The target is a DUF3862 domain-containing protein from Methylococcus. Its site is a set of strands and adjoining loops, where hydrophobic side chains lie among polar ones.

Target sequence: MKQRLRGMTRALLPAALGLILAACENKVTRENYDKLAIGMEYSKVVELLGQPENCQSVVSVKSCVWGKDPKTISVQFMGEKILFYSNTGL

The starting design, a helical minibinder of 92 residues: DFFFINLLKVLVKLLKKSFKEVKKFIKDYYKYVKKKGKSEILRSNLLMIIYVFHKVASEKEKEELVNQFEEFVKEAPSFKDSYEYFLKFISQ

Predicted structure:
């Protein structure tokens, strides 16, 4: 099997690495908070805010917190979709 | 936040109760929320309690929970938005 993706593959790799570094940036911001909406999928929230600091769940309801004091976003999910969200410090 | 942590504790306790006891709690909590007026947190808590029990209920019990929520809306039309969210979430 021949490698014919030399130029394009190398360009894509730097772009992918850049996305990883951007995902490590602080995403707990007012701008990102304002993008949240009732009904938004949990997976979309993770794309927007990164991995949550912690989550707790009972049956099909889940509460997750992003960030740490003094700046946090709290999101409550029903069936993997936002029902309620709030912030502190933003 | 603080209200949600208390909600989870309430849910754990209610999951050990009979369905009859759960329906009574839901009605009593509805009366409390209605008395408090507009509170998105309290209305969200009521909705989440009903949703959790709808998920674990038998088909007959699911119907009873839906009917109970409909009665709340008839008595207090301000709960109509919460009921519409409930229907949307259970249909998904």
């Amino acid at each position: 099997m021949k490698q014919r993706l030399r130029g394009m593959t190398r360009a894509l790799l730097p772009a992918a690495l850049g996305l990883i570094l951007a995902a490590c940036e602080n995403k707990v911001t007012r701008e990102n908070y304002d993008k949240l909406a009732i009904g938004m999928e949990y997976s979309k929230v993770v794309e927007l805010l990164g991995q949550p600091e912690n989550c707790q769940s009972v049956v099909s309801v889940k509460s997750c917190v992003w960030g740490k004091d003094p700046k946090t976003i709290s999101v409550q999910f029903m069936g993997e979709k936002i029902l309620f969200y709030s912030n502190t410090g933003l | 936040d603080f209200f949600f942590i208390n909600l989870l504790k309430v849910l754990v306790k209610l999951l050990k109760k009979s369905f009859k006891e759960v329906k009574k709690f839901i009605k009593d909590y509805y009366k409390y929320v209605k008395k408090k007026g507009k509170s998105e947190i309290l209305r969200s808590n009521l909705l989440m309690i009903i949703y959790v029990f709808h998920k674990v209920a038998s088909e007959k019990e699911k119907e009873e929970l839906v009917n109970q929520f409909e009665e709340f809306v008839k008595e207090a039309p301000s709960f109509k938005d919460s009921y519409e969210y409930f229907l949307k979430f259970i249909s998904q």

Computation, not measurement, supplies every structure here and every verdict on whether a change strengthens, weakens or maintains binding. Each mutant is compared with the parent, the best design up to that point, and its changes carry forward only where stated.

What does M48I+Y85F do?

Prediction: The mutant scores far below the parent and cannot be placed reliably on the target. In the parent, binder Met48 lies against target Val61, Gln76, Met78 and Leu83, and binder Tyr85 meets target Ile38. Branched isoleucine may fit less well than flexible methionine, but neither change is tested alone.

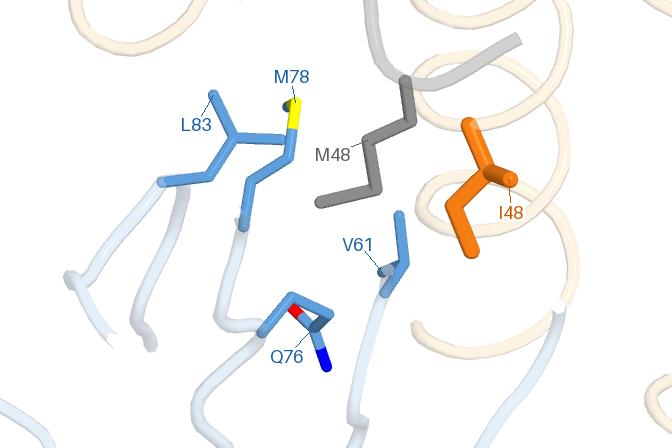
M48I beside target Val61, Gln76, Met78 and Leu83, with the old side chain gray, the new one orange and target residues blue. These views use one predicted model apiece and draw its polar contacts as dashes; only those that persist from model to model count as bonds in the text.

How does D1T+K55Y compare?

Prediction: It is far inferior by the score, with no dependable pose. Binder Asp1 only grazes target Ser74, as binder Lys55 does target Val59 and Ser60, so the old contacts do not explain the drop.

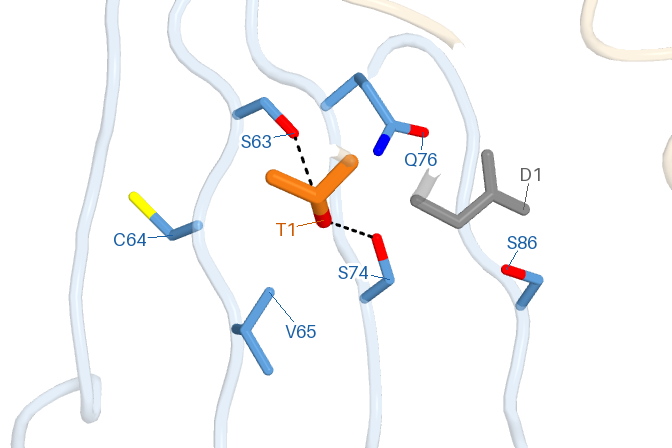
D1T near target Ser63, Val65, Ser74 and Gln76.

What follows from L8H+K88E?

Prediction: The pair is expected to help, and this mutant becomes the parent. Binder His8 rests on target Gln56 and Val58 as leucine did, while binder position 88 makes no lasting contact with either charge. Binder Ser44 gains a hydrogen bond to target Gln76, though which change is responsible is unclear.

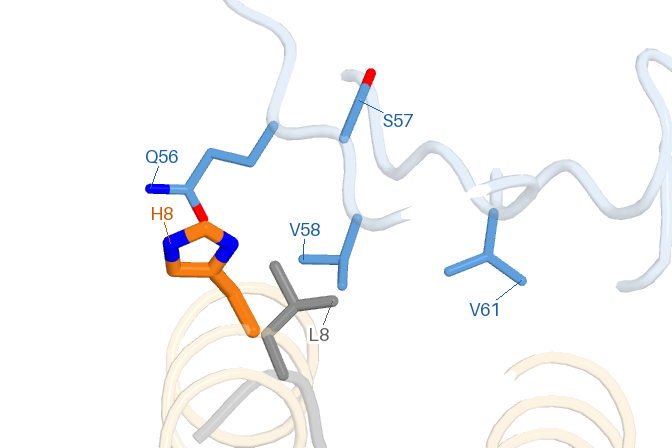
L8H near target Gln56, Ser57 and Val58.

How does D1W+H8N+I41Y fare?

Prediction: It scores below the parent. Binder Asn8 adds a hydrogen bond to target Gln56, binder Tyr41 keeps isoleucine's contact with target Phe84, and binder position 1 still only brushes target Ser74. These contacts offer no clear cause.

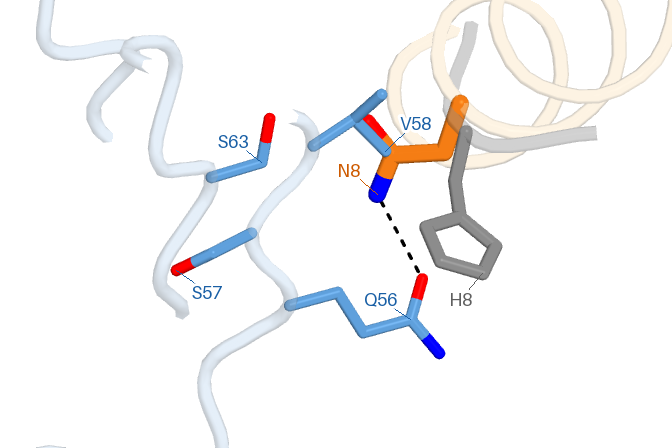
H8N beside target Gln56, Val58 and Ser63.

What about F4E+L11F?

Prediction: These changes are expected to hurt badly, and the binder's placement becomes uncertain. In the parent, binder Phe4 covers target Ser63, Val65 and Ser74 through Gln76, while binder Leu11 touches target Val58. Burying glutamate's charge or accommodating the new ring could be costly.

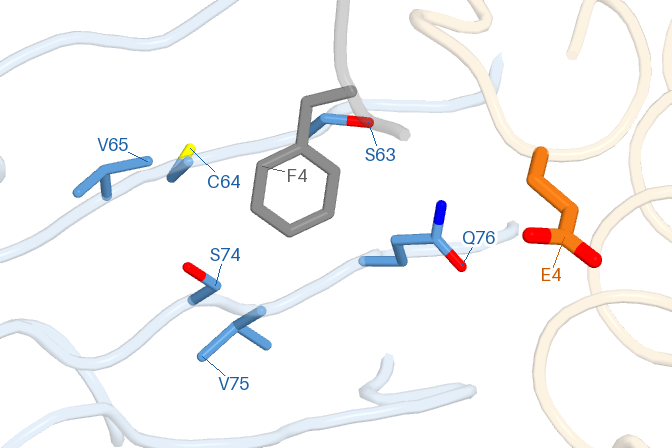
F4E laid onto the parent's pose, near target Ser63, Val65, Ser74 and Gln76.

Where does I41E+S44L+F89Y rank?

Prediction: It scores about level with the parent, which stays. Binder Glu41 gives up target Phe84, while binder Leu44 trades serine's hydrogen bond for packing across target Gln76, Leu83 and Phe84. Binder Tyr89 keeps target Met78 but meets Gly79 instead of Lys81. The pose shifts and binder His8 loses its contacts, so gains and losses may cancel.

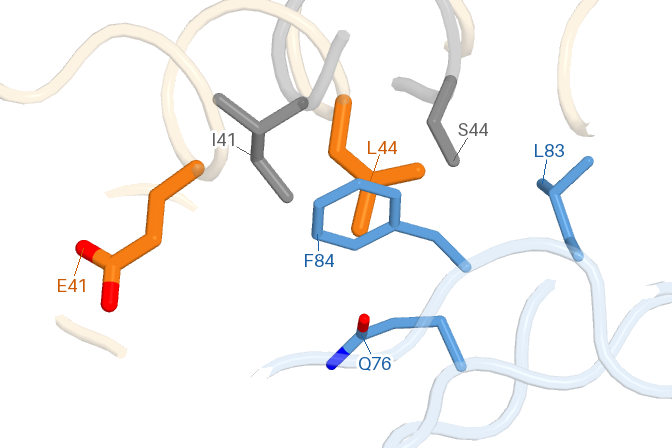
S44L and I41E beside target Gln76, Leu83 and Phe84.

What does F89I do alone?

Prediction: The mutant is superior by the score and becomes the parent. Binder Ile89 keeps target Met78 but lets go of Lys81. Elsewhere, binder Ser44, Tyr51 and Lys55 gain contacts with target Leu83, Gly79 and Val59, respectively. A smaller hydrophobic side chain on helix 5 may let helix 3 settle closer.

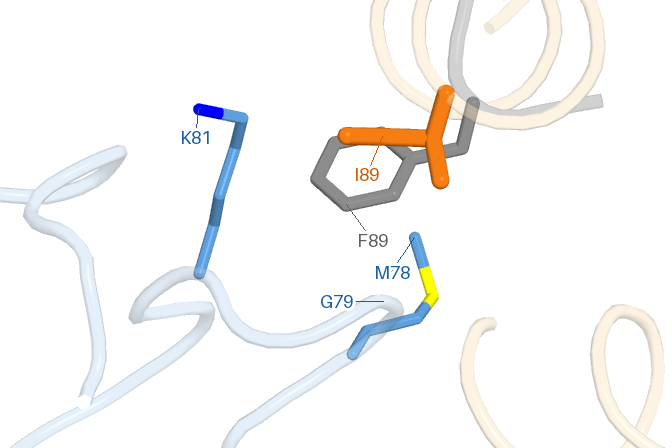
F89I near target Met78, Gly79 and Lys81.

And D1Q+F4Q+M48L?

Prediction: Little difference is expected, and the parent is kept. Binder Gln4 loses the ring's contacts with target Ser63, Ser74 and Gln76, and binder position 1 stays disengaged. Binder Leu48 retains methionine's partners and adds target Met78. Either the ring is dispensable here or the other changes offset its loss.

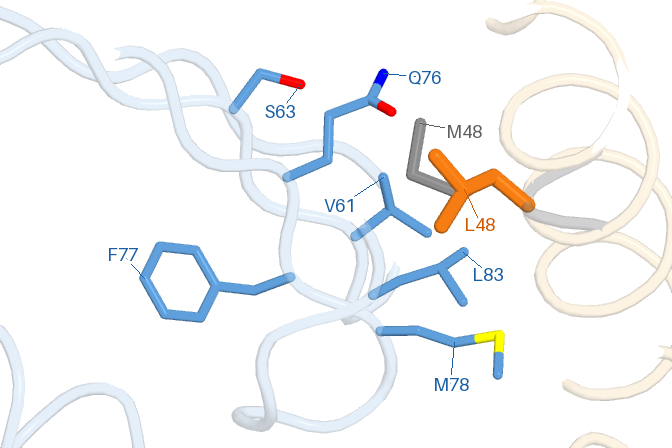
M48L among target Val61, Gln76, Met78 and Leu83.

What is the effect of I41R?

Prediction: This change is expected to hurt. Binder Arg41 lies against target Phe84 just as isoleucine does, so no lost contact accounts for it. A long, positively charged side chain may suit that spot less well.

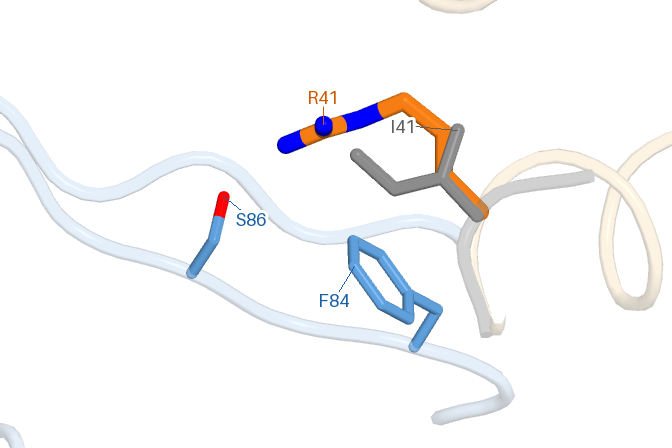
I41R beside target Phe84 and Ser86.

How does H8N+Y51F compare?

Prediction: By the score, it is inferior. Binder Asn8 exchanges packing against target Gln56 for a hydrogen bond. Binder Phe51, lacking tyrosine's hydroxyl, keeps target Ser60, Met78 and Gly79 but loses Val61. Either loss of packing could matter.

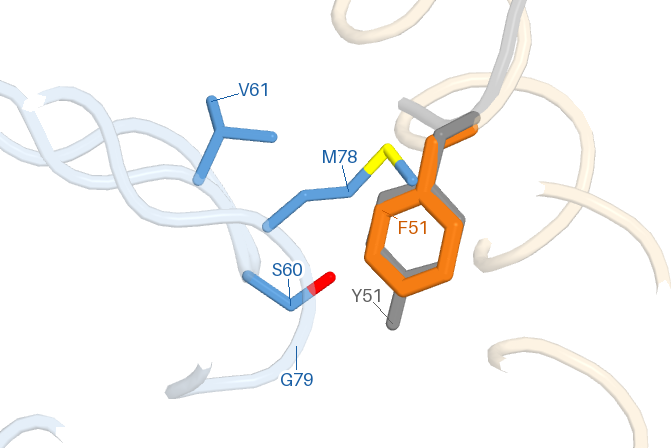
Y51F among target Ser60, Val61, Met78 and Gly79.

What happens with F4S+V12F+L47F?

Prediction: It scores far below the parent, and no trustworthy pose emerges. Serine removes the binder ring that covers target Ser63, Ser74 and Gln76. New rings replace binder Val12, which skims target Val58, and binder Leu47, which sits on target Met78 and Leu83. Crowding is one possible cause.

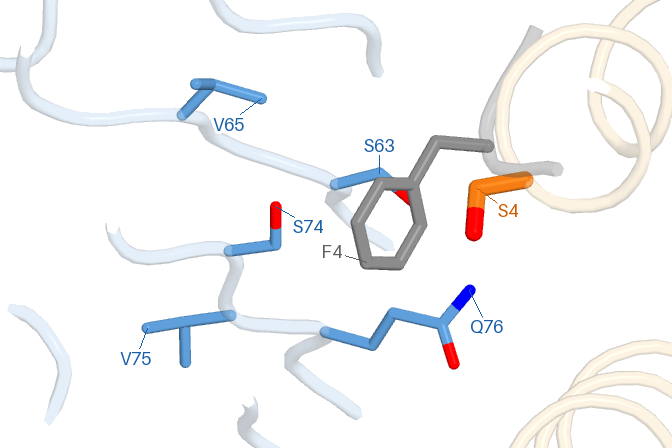
F4S near target Ser63, Val65, Ser74 and Gln76.

Where does E21I+S44F stand?

Prediction: It is far inferior by the score, and its pose is unresolved. In the parent, binder Glu21 has no regular target partner, whereas binder Ser44 hydrogen-bonds to target Gln76 and touches Leu83 and Phe84. Phenylalanine may be too large there, though an effect of E21I on the binder's fold is also possible.

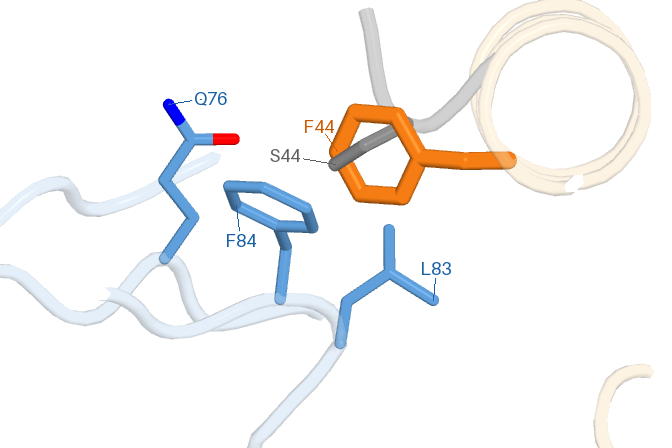
S44F beside target Gln76, Leu83 and Phe84.

What comes of F4S+L11V+V52G?

Prediction: Together they are expected to hurt. Binder Val11 still reaches target Val58, but binder Ser4 hardly meets the strands, and binder Gly52 has no side chain to set against target Val59 and Val61. Binder Tyr51 and Lys55 also lose contact with target Val61 and Val59, respectively, suggesting a looser interface.

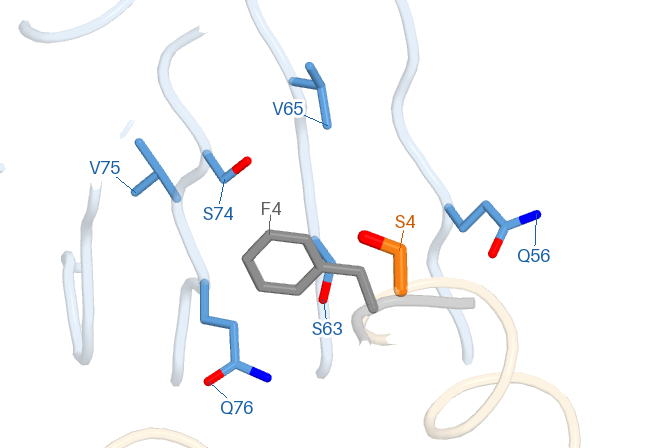
F4S near target Gln56, Ser63, Ser74 and Gln76.

How does H8L+S44A+Y85F fare?

Prediction: It scores far above the parent and takes its place. Binder Phe85 gives up tyrosine's hydrogen bond to the backbone of target Ile82, keeps Met78 and Leu83, and adds Ile38 and Gly39. Binder Ala44 loses the bond to target Gln76 but stays on Leu83 and Phe84. Binder Leu8 holds only target Val58, while binder Phe2 gains target Asn54, Cys55 and Gln56.

Nonpolar packing may be worth more here than the lost hydrogen bonds, although no single change can take the credit. The presence of Y85F also casts suspicion on M48I in the first mutant.

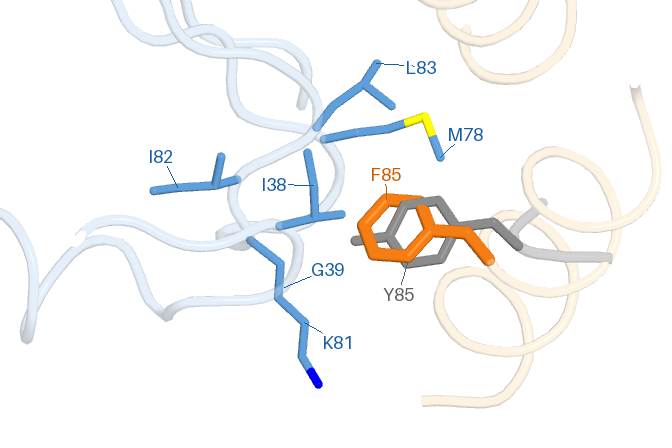
Y85F among target Ile38, Gly39, Met78, Ile82 and Leu83.

What does M48R do alone?

Prediction: It is expected to hurt severely, leaving no reliable pose. Binder Met48 nestles among target Val61, Gln76 and Leu83. Arginine would probably bury a charge in this largely hydrophobic patch, with no acidic partner to repay the loss of surrounding water.

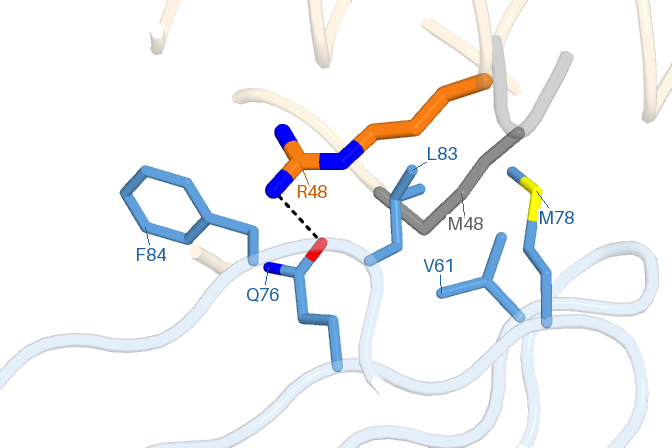
M48R among target Val61, Gln76, Met78 and Leu83.

What about A44I+F86V?

Prediction: The mutant scores far below the parent. Binder Ile44 keeps target Leu83 and Phe84, and binder Val86 engages target Met78 more than phenylalanine did. Despite other added contacts, binder Phe2 loses target Asn54, Cys55 and Gln56. The bulkier isoleucine may disturb the binder's seating, or the lost ring may alter its fold.

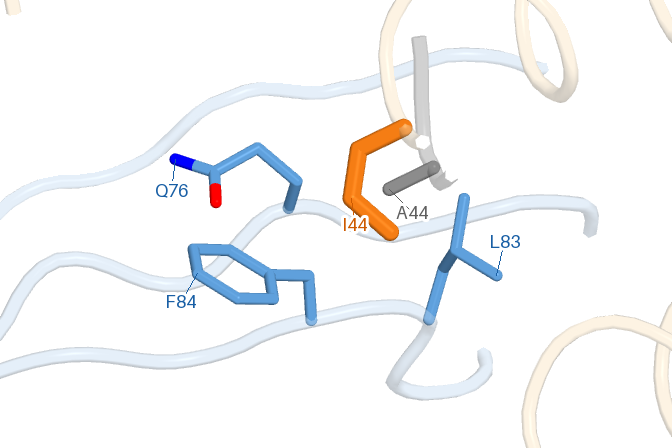
A44I beside target Gln76, Leu83 and Phe84.

Where does I41Y+V52P rank?

Prediction: By the score, it is far inferior. Binder position 41 moves from target Phe84 to Gln76, and binder Pro52 loses target Val59 and only grazes Val61. The pose shifts, forming new contacts but pulling binder Phe2 off target Asn54 through Gln56. Proline, which cannot donate a backbone hydrogen bond, may distort helix 3.

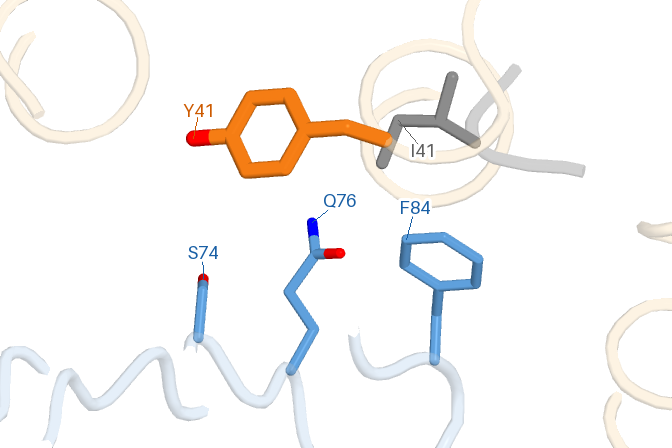
I41Y near target Ser74, Gln76 and Phe84.

What follows from L47V+V52L+I89K?

Prediction: The combination is expected to hurt greatly, with no convincing placement. It shortens binder Leu47 over target Met78 and Leu83, and enlarges binder Val52 against target Val59 and Val61. It also puts a positive charge at binder position 89, where target Lys81 could repel it. Any of these may contribute.

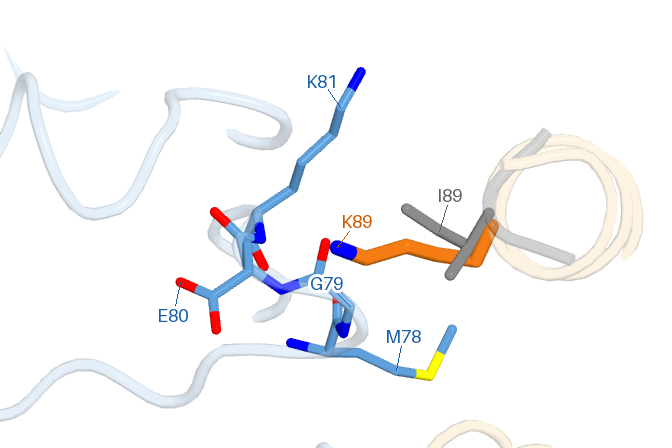
I89K laid onto the parent's pose, near target Met78, Glu80 and Lys81.

The best design overall is the H8L+S44A+Y85F mutant, which scores far above the start and has a confidently predicted interface. With binder Leu8 restored, it differs from the start by S44A+Y85F+K88E+F89I.

Its sequence: DFFFINLLKVLVKLLKKSFKEVKKFIKDYYKYVKKKGKSEILRANLLMIIYVFHKVASEKEKEELVNQFEEFVKEAPSFKDSYEFFLEIISQ

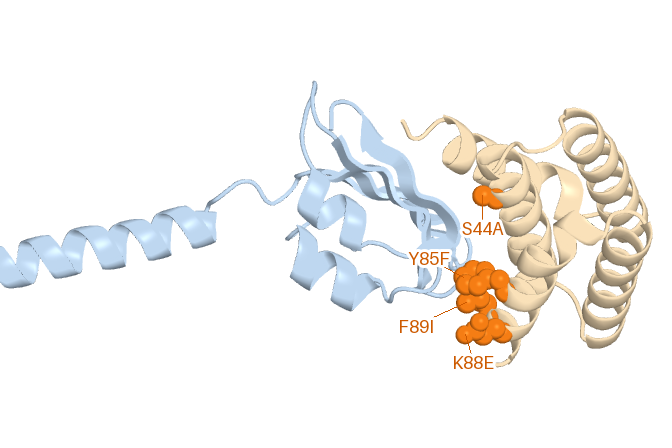
The final complex, with the target pale blue, the binder pale orange and side chains that differ from the start as orange spheres.

What does this target want from a binder?

The predictions favor a closely fitted hydrophobic face over target Val59, Val61, Met78, Leu83 and Phe84. Binder helix 3 supplies most of it: aliphatic Ile41, Leu47 and Val52, small Ala44, aromatic Tyr51, and methionine or perhaps leucine at position 48. Binder helix 5 adds Phe85 and Ile89, where isoleucine outscores phenylalanine. At the binder's other end, Phe2, Ile5 and Leu8 cover the strand running from target Asn54 to Val58, and binder Lys9 hydrogen-bonds to target Gln56.

The clearest things to avoid are arginine at binder position 48 and, less severely, at 41. On the less direct evidence of combined changes, the predictions also disfavor isoleucine or phenylalanine at binder position 44, resizing Leu47 or Val52, and proline in helix 3. An extra hydrogen bond is no guarantee of stronger predicted binding at this site.